# Edits to a minibinder against an Actinomycetes flavodoxin-like protein

The target was a flavodoxin-like domain-containing protein from Actinomycetes.

Target sequence: MTRAMVVYESVFGDARTIAHAIAEGLSASLPADVVAAAEAPAELGPDVGLLVVGGPNHAFGMPRPSTRESAVQQYGADIADTGRGLHEWLEAVRAPAGIAAAAFDTRGSGHPVLTRMDHASRTEEKLLGKLGARVVTPSEHFSVVDTKGPLVAGEEERARAWGATLAELVASRSVSS

Starting binder: DRFERVLYRFARELFDALRRGDRRELARIIARTAREVRDDPEMRLAHRILTGMARRGEHFYNQ

Structure prediction before any mutation:
Amino acid sequence: MTRAMVVYESVFGDARTIAHAIAEGLSASLPADVVAAAEAPAELGPDVGLLVVGGPNHAFGMPRPSTRESAVQQYGADIADTGRGLHEWLEAVRAPAGIAAAAFDTRGSGHPVLTRMDHASRTEEKLLGKLGARVVTPSEHFSVVDTKGPLVAGEEERARAWGATLAELVASRSVSS
Amino acid sequence: DRFERVLYRFARELFDALRRGDRRELARIIARTAREVRDDPEMRLAHRILTGMARRGEHFYNQ
């Protein structure tokens, strides 16, 4: 009995919306749980066959304590513990060796030239690799209109479709083993 | 690539200076990086956009 887990970080809700849409796409084929990184378990059981992670770009990278503190001060973000998020969770979590994984991020759409600098999903992939996961597909990116959102039209549907694709990738490898 | 190396470093330095309120460091970072990018139109564009955002006090958040 295999399930997926989608672990996200979100400040204003856009990455959370994407995380839930991905889980909806997965759930047609693979039971999926969605959990915020600050509440995610320290250890993933052997029943977790797919780990999907994602969050926003803060100053073009994964959120960190200094960028979360700045979000609280600059934009009134409601973050209970600026020292806890996806980066910290990925550094500490224990997972089954070789667990299938995939990464996503949310990024701005106002200045296309700047998207070349968005590193959050690359860092997510590196952390997944260090944890012993097998990244099964290139990271996906979902565009937001402005700092607090909303998501660009169609991105939620793209997230559902990507979730369905991930379920197919995991199912095909499971059969061949 | 050079675009990512230079402009990502620039953005991080801008964020740190903005966070500290260090206007002299902000100006110094902007001027130094302007020299590094002067021969590449795309890098100059990114530098100009980031400079404008930093002067308005923006910390480069997405979501």
């Amino acid at each position: 009995m295999t399930r997926a887990m989608v672990v996200y970080e979100s400040v204003f809700g856009d990455a959370r919306t994407i995380a839930h849409a991905i889980a909806e796409g997965l759930s047609a084929s693979l039971p999926a749980d969605v959990v915020a990184a600050a509440e995610a378990p320290a250890e993933l059981g052997p029943d977790v066959g797919l780990l999907v992670v994602g969050g926003p770009n803060h100053a073009f990278g994964m959120p960190r304590p200094s960028t979360r503190e700045s979000a609280v001060q600059q934009y009134g973000a409601d973050i209970a513990d600026t020292g806890r998020g996806l980066h910290e969770w990925l550094e500490a979590v224990r997972a089954p060796a070789g667990i299938a994984a995939a990464a996503f991020d949310t990024r701005g759409s106002g200045h296309p030239v700047l998207t070349r600098m968005d590193h959050a999903s690359r860092t997510e992939e590196k952390l997944l690799g260090k944890l012993g996961a097998r990244v099964v597909t290139p990271s996906e990116h979902f565009s937001v209109v402005d700092t607090k959102g909303p998501l660009v039209a169609g991105e939620e549907e793209r997230a559902r479709a990507w979730g369905a694709t991930l379920a197919e990738l995991v199912a095909s490898r499971s059969v061949s083993s | 690539d050079r675009f990512e190396r230079v402009l990502y470093r620039f953005a991080r330095e801008l964020f740190d200076a903005l966070r500290r309120g260090d206007r002299r460091e902000l100006a110094r970072i902007i001027a130094r990086t302007a020299r590094e990018v002067r021969d590449d139109p795309e890098m100059r564009l990114a530098h100009r956009i980031l400079t404008g955002m930093a002067r308005r006090g923006e910390h480069f958040y997405n979501q």

All structures and effects on binding are a model's predictions, not measurements.

## 1. F3L+A11K+R19V

F3L+A11K+R19V likely gave a far poorer binder than the parent sequence, the best design at the time of each trial. In binder helix 1, F3 had lain against target V113, R116 and M117, A11 against target F60, and R19 had formed a salt bridge with target E69. The mutant could not be placed reliably, leaving the responsible edit unclear.

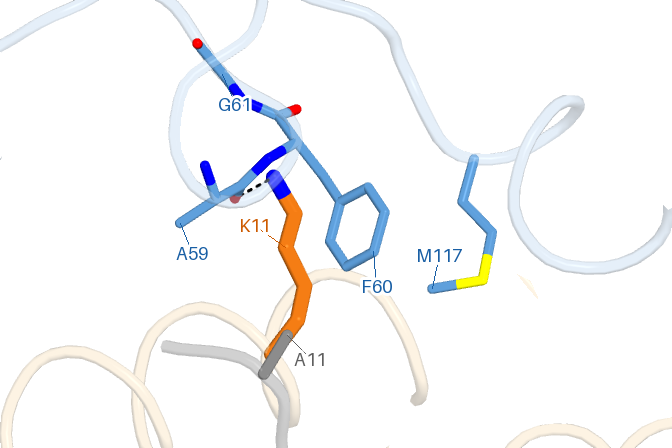
A11K near target A59, F60, G61 and M117, with the old side chain gray, the new one orange and target residues blue. Here and below, any dashes link polar atoms that lie close in one sampled model; only those that persist from model to model count as bonds in the text.

## 2. E4V+E42R+L45N

The E4V+E42R+L45N mutant was predicted to bind much more weakly than the parent sequence. Binder E4 and E42 had formed salt bridges with target R122 and R116, respectively, and L45 had touched target V113. No dependable pose emerged, perhaps because both acids were removed and a hydrophobic contact became polar.

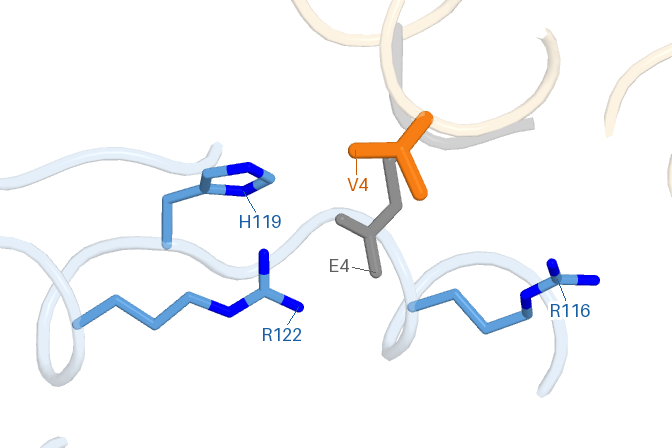
E4V near target R116, H119 and R122, with the mutant overlaid on the earlier pose.

## 3. A11Y

A11Y impaired predicted binding. The tyrosine kept alanine's contact with target F60 and reached target A59, but binder F15, a helical turn away, lost target A59, S66 and T67. The larger side chain may have gained contact at its neighbor's expense.

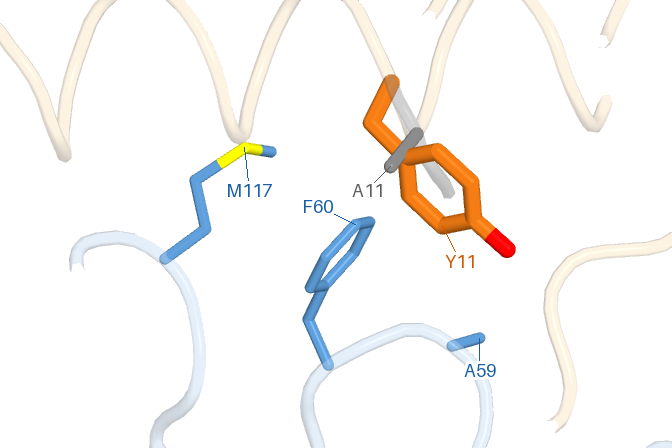
A11Y beside target A59, F60 and M117.

## 4. A11M

Put simply, A11M made the modelled binder hold the target far less tightly. Like tyrosine, methionine touched target A59 as well as F60, while binder F15 lost target A59. These modest changes did not explain the size of the drop.

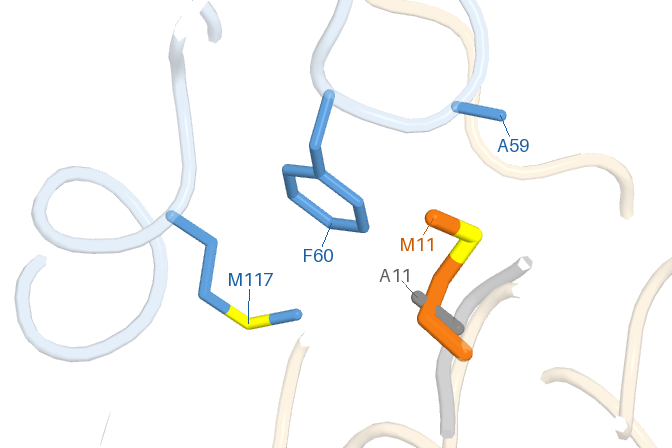
A11M beside target A59, F60 and M117.

## 5. Y8F+F15M+L45P

Y8F+F15M+L45P seemed to diminish predicted affinity sharply. Binder Y8 had contacted target F60 and H119, F15 had covered target A59, S66, T67 and S70, and L45 had met target V113. The mutant's placement was uncertain. Proline could have disturbed binder helix 3, but its effect was not isolated.

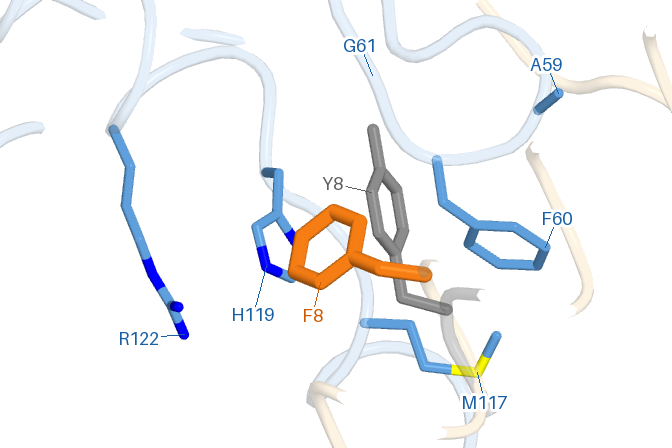
Y8F near target A59, F60, G61, M117, H119 and R122, with the mutant overlaid on the earlier pose.

## 6. E4N+M53V+H59N

E4N+M53V+H59N likely gave a poorer binder than the parent sequence. Neutral N4 lost the salt bridge to target R122, and V53 lacked even methionine's faint contact with target L114. Binder N59 hydrogen-bonded to target Q74, whereas histidine had bonded to S70. Binder Q63 gained target V144, but F15 lost target S66, T67 and S70, so several losses may have contributed.

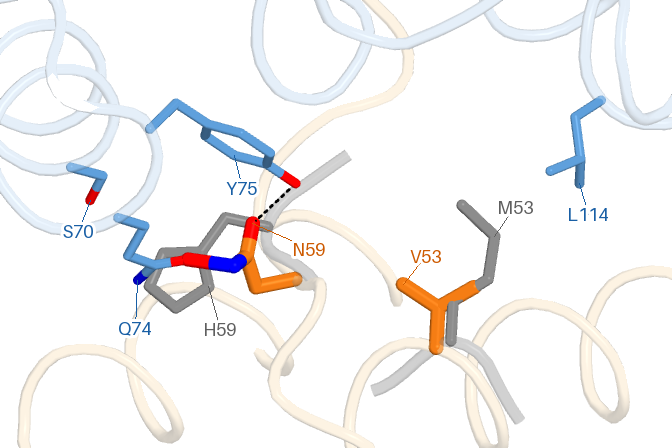
H59N and M53V with target S70, Q74, Y75 and L114.

## 7. A11Y+N62I+Q63F

The A11Y+N62I+Q63F mutant was predicted to bind more tightly and became the parent sequence. The binder's C-terminal loop shifted along the target by one residue. I62 occupied the site that binder Y61 had held, against target H58, A71 and Y75, and also engaged target T147. F63 took over N62's backbone hydrogen bond to target N57, bonded to target T106, and lay against target R107, G108, V144, D146 and T147. Binder Y61 now paired with the backbone of target A59 and reached target L114 and D118.

Y11 showed the same gains and losses as before. Since A11Y alone had been unfavorable, the benefit probably involved the loop edits, whose hydrophobic side chains could bury more surface than the original amides.

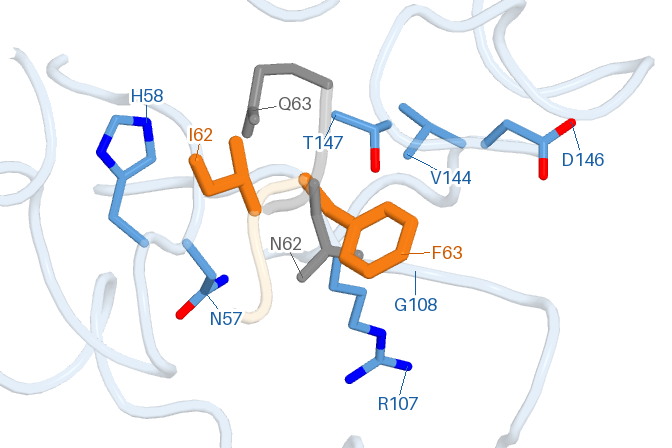
Q63F and N62I among target N57, H58, R107, G108, V144, D146 and T147.

## 8. A46P

A46P greatly impaired predicted binding. Alanine had only grazed target V113 and L114, and proline sat more firmly against V113. However, binder F3 lost target V113, and binder I49 and Y61 lost target L114. Proline lacks a backbone NH and may have distorted helix 3.

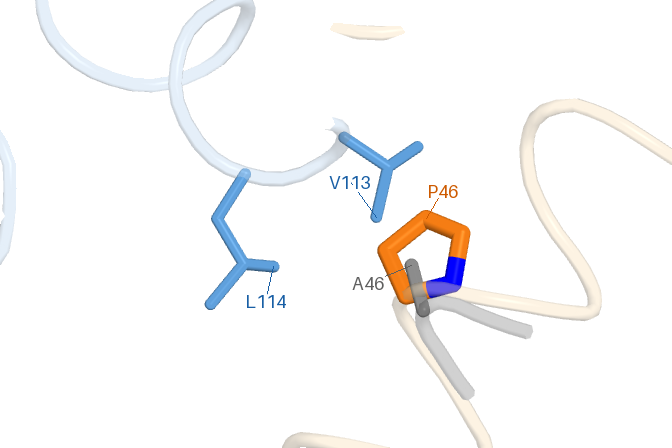
A46P beside target V113 and L114.

## 9. F60Q+Y61F+F63G

F60Q+Y61F+F63G made the modelled binder hold the target far less tightly. The pose moved, and the loop slipped back toward its starting arrangement. Binder Q60 left target T67 and S70 to pair with the backbone of target A59, and F61 replaced binder I62 at target H58 and A71. G63 found backbone hydrogen bonds to target S10, F12, D14 and T147, but had no side chain to replace the ring that had plausibly anchored the loop.

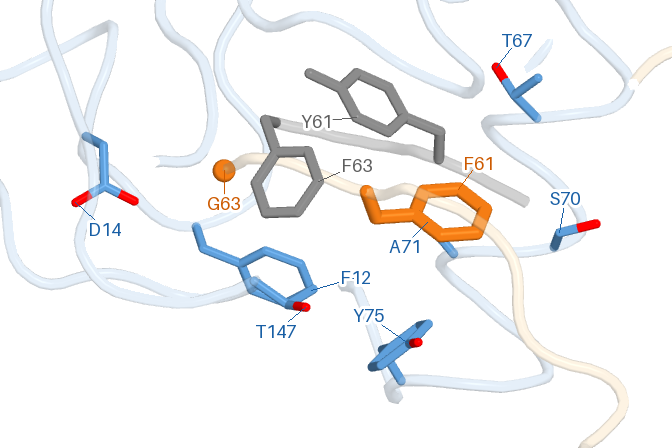
F63G and Y61F with target F12, D14, T67, S70, A71, Y75 and T147, the old binder overlaid on the new pose.

## 10. E42Y+F60R+I62M

E42Y+F60R+I62M seemed to diminish predicted affinity greatly. Binder Y42 touched target V113 but gave up the salt bridge to target R116. Binder R60 lay against target Q74, leaving T67 and S70, while M62 extended to those residues and kept isoleucine's contacts. Losing the charge pair or the aromatic ring may have outweighed that added reach.

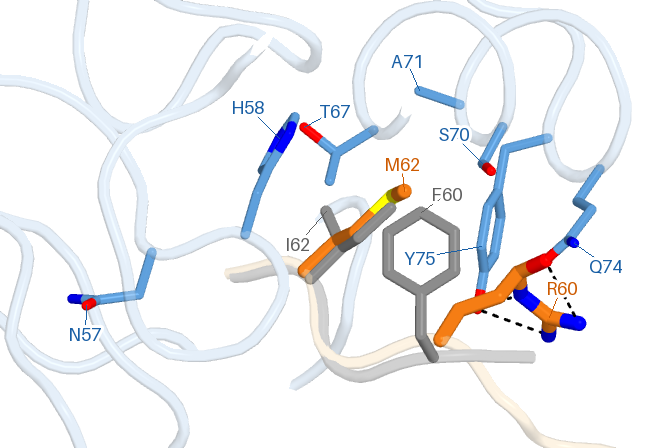
I62M and F60R with target N57, H58, T67, S70, A71, Q74 and Y75.

## 11. L50Y

L50Y likely gave a far poorer binder than the parent sequence. Leucine in binder helix 3 had rested on target L114, whereas tyrosine met target A59 and F60 and hydrogen-bonded to the A59 backbone. The binder shifted: F3 traded target V113 and R116 for H119, and E4 traded its salt bridge with target R122 for a hydrogen bond to T123. The ring was probably too bulky for the original fit.

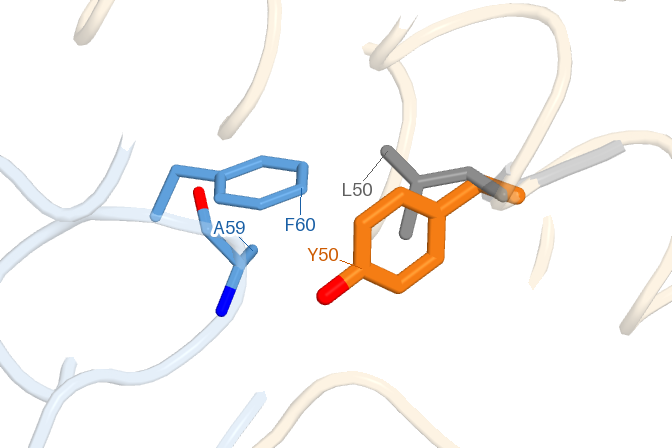
L50Y beside target A59 and F60, with the old binder overlaid on the new pose.

## 12. Y8N

The Y8N mutant was predicted to bind more tightly and became the parent sequence. Tyrosine had lain against target F60 and H119, whereas asparagine touched target M117 and hydrogen-bonded to its backbone. Binder L50 gained target F60 and M117, and E42 gained target V113, although binder H59 and Y61 lost hydrogen bonds to target Q74 and D118, respectively. The short amide may have allowed closer seating while satisfying a backbone polar group.

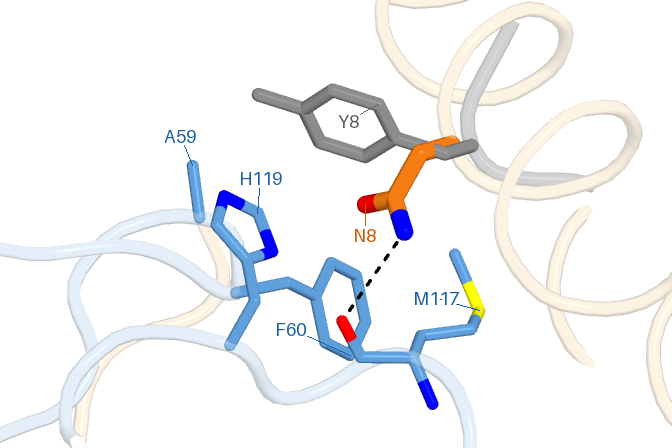
Y8N beside target A59, F60, M117 and H119.

## 13. F3L+L45D+F63Y

F3L+L45D+F63Y severely impaired predicted binding, and the mutant had no trustworthy pose. The edits shrank the binder ring at target V113, R116 and M117, introduced a charge where L45 had met target V113, and added a hydroxyl to the terminal ring near target G108 and V144. Any of these could have mattered.

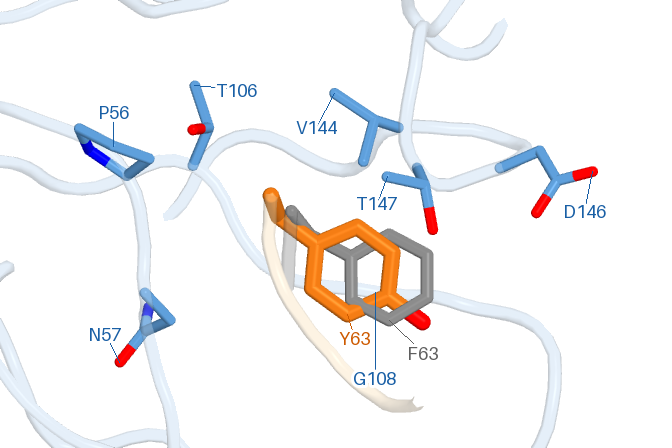
F63Y among target P56, N57, T106, G108, V144, D146 and T147.

## 14. L50K+Y61F+F63Y

L50K+Y61F+F63Y made the modelled binder hold the target far less tightly. Binder K50 kept target L114 but lost target F60 and M117, a nonpolar surface ill suited to a charge. F61 merely touched target A59, without the backbone hydrogen bond, and Y63 retained only target T147. Binder N8 also lost its hydrogen bond. Both the helices and the loop appeared to loosen, with no single edit identifiable as the cause.

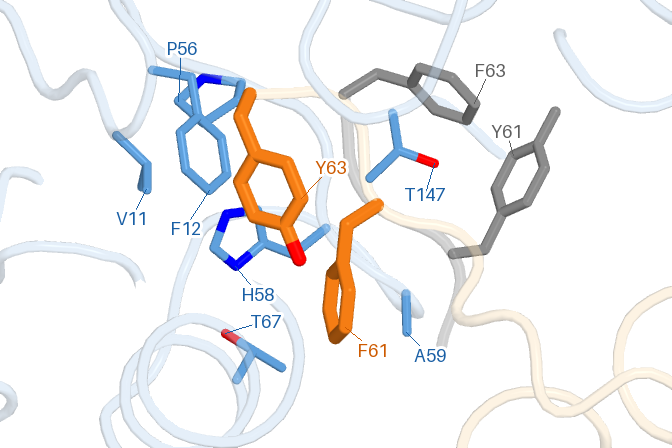
F63Y and Y61F with target V11, F12, P56, H58, A59, T67 and T147.

## 15. F3Y+N8F+F60E

F3Y+N8F+F60E seemed to diminish predicted affinity sharply. Binder Y3 kept phenylalanine's contacts and added a hydrogen bond to the backbone of target V113. F8 reached target F60 and H119, as tyrosine once had, but lost the bond to target M117. Binder E60 stayed by target S70 but lost A59 and T67. The changes at positions 8 and 60 were plausible causes, though neither was isolated.

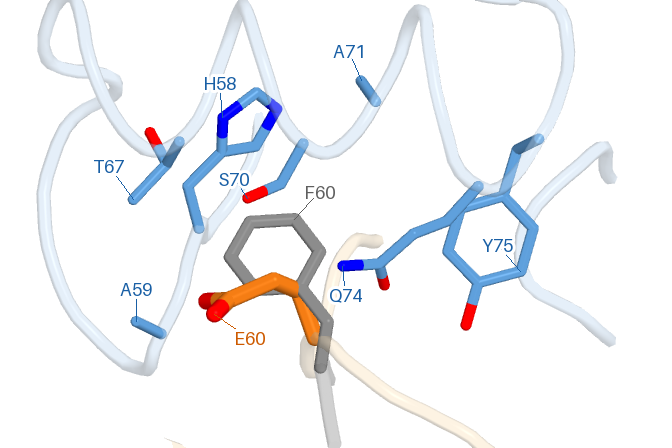
F60E with target H58, A59, T67, S70, A71, Q74 and Y75.

## 16. F3L

F3L likely gave a far poorer binder than the parent sequence, with no reliable placement on the target. Leucine is also hydrophobic, but apparently could not replace the broad ring spanning target V113, R116 and M117. This edit alone might have accounted for the outcomes of mutants 1 and 13.

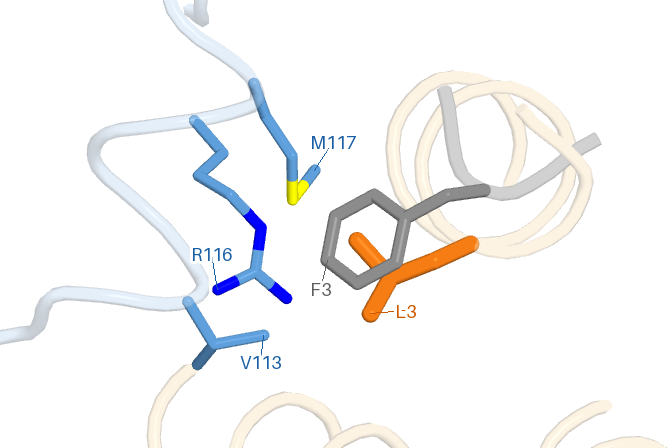
F3L beside target V113, R116 and M117.

## Final design and target preferences

The best design was mutant 12, which carried Y8N+A11Y+N62I+Q63F. It had a confidently modelled interface and was predicted to bind far better than the starting binder.

Final binder: DRFERVLNRFYRELFDALRRGDRRELARIIARTAREVRDDPEMRLAHRILTGMARRGEHFYIF

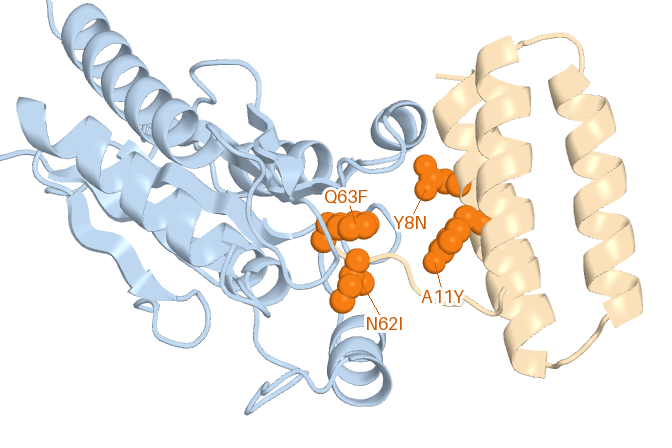
The final complex, with the target pale blue, the binder pale orange and side chains differing from the start as orange spheres.

The predictions favored hydrophobic cover for target F60, V113, L114 and M117, supplied by binder F3, L7, Y11, L45 and L50. Single edits supported phenylalanine at position 3, leucine at 50, and a small amide at 8 that could bond to the target backbone. Acidic binder E4 and E42 complemented target R122 and R116, although they were changed only in combinations.

In the C-terminal loop, the predictions favored aromatic residues at binder positions 60 and 61, followed by hydrophobic I62 and F63, with backbone hydrogen bonds to target N57, A59 and T147. Y11 accompanied these loop edits but was unfavorable alone, as was methionine there.

The predictions argued against proline in helix 3, leucine at position 3 and tyrosine at 50. On the weaker evidence of combined edits, they also disfavored polar or charged side chains at 45, 50 and 60, and replacing F63 with glycine or tyrosine.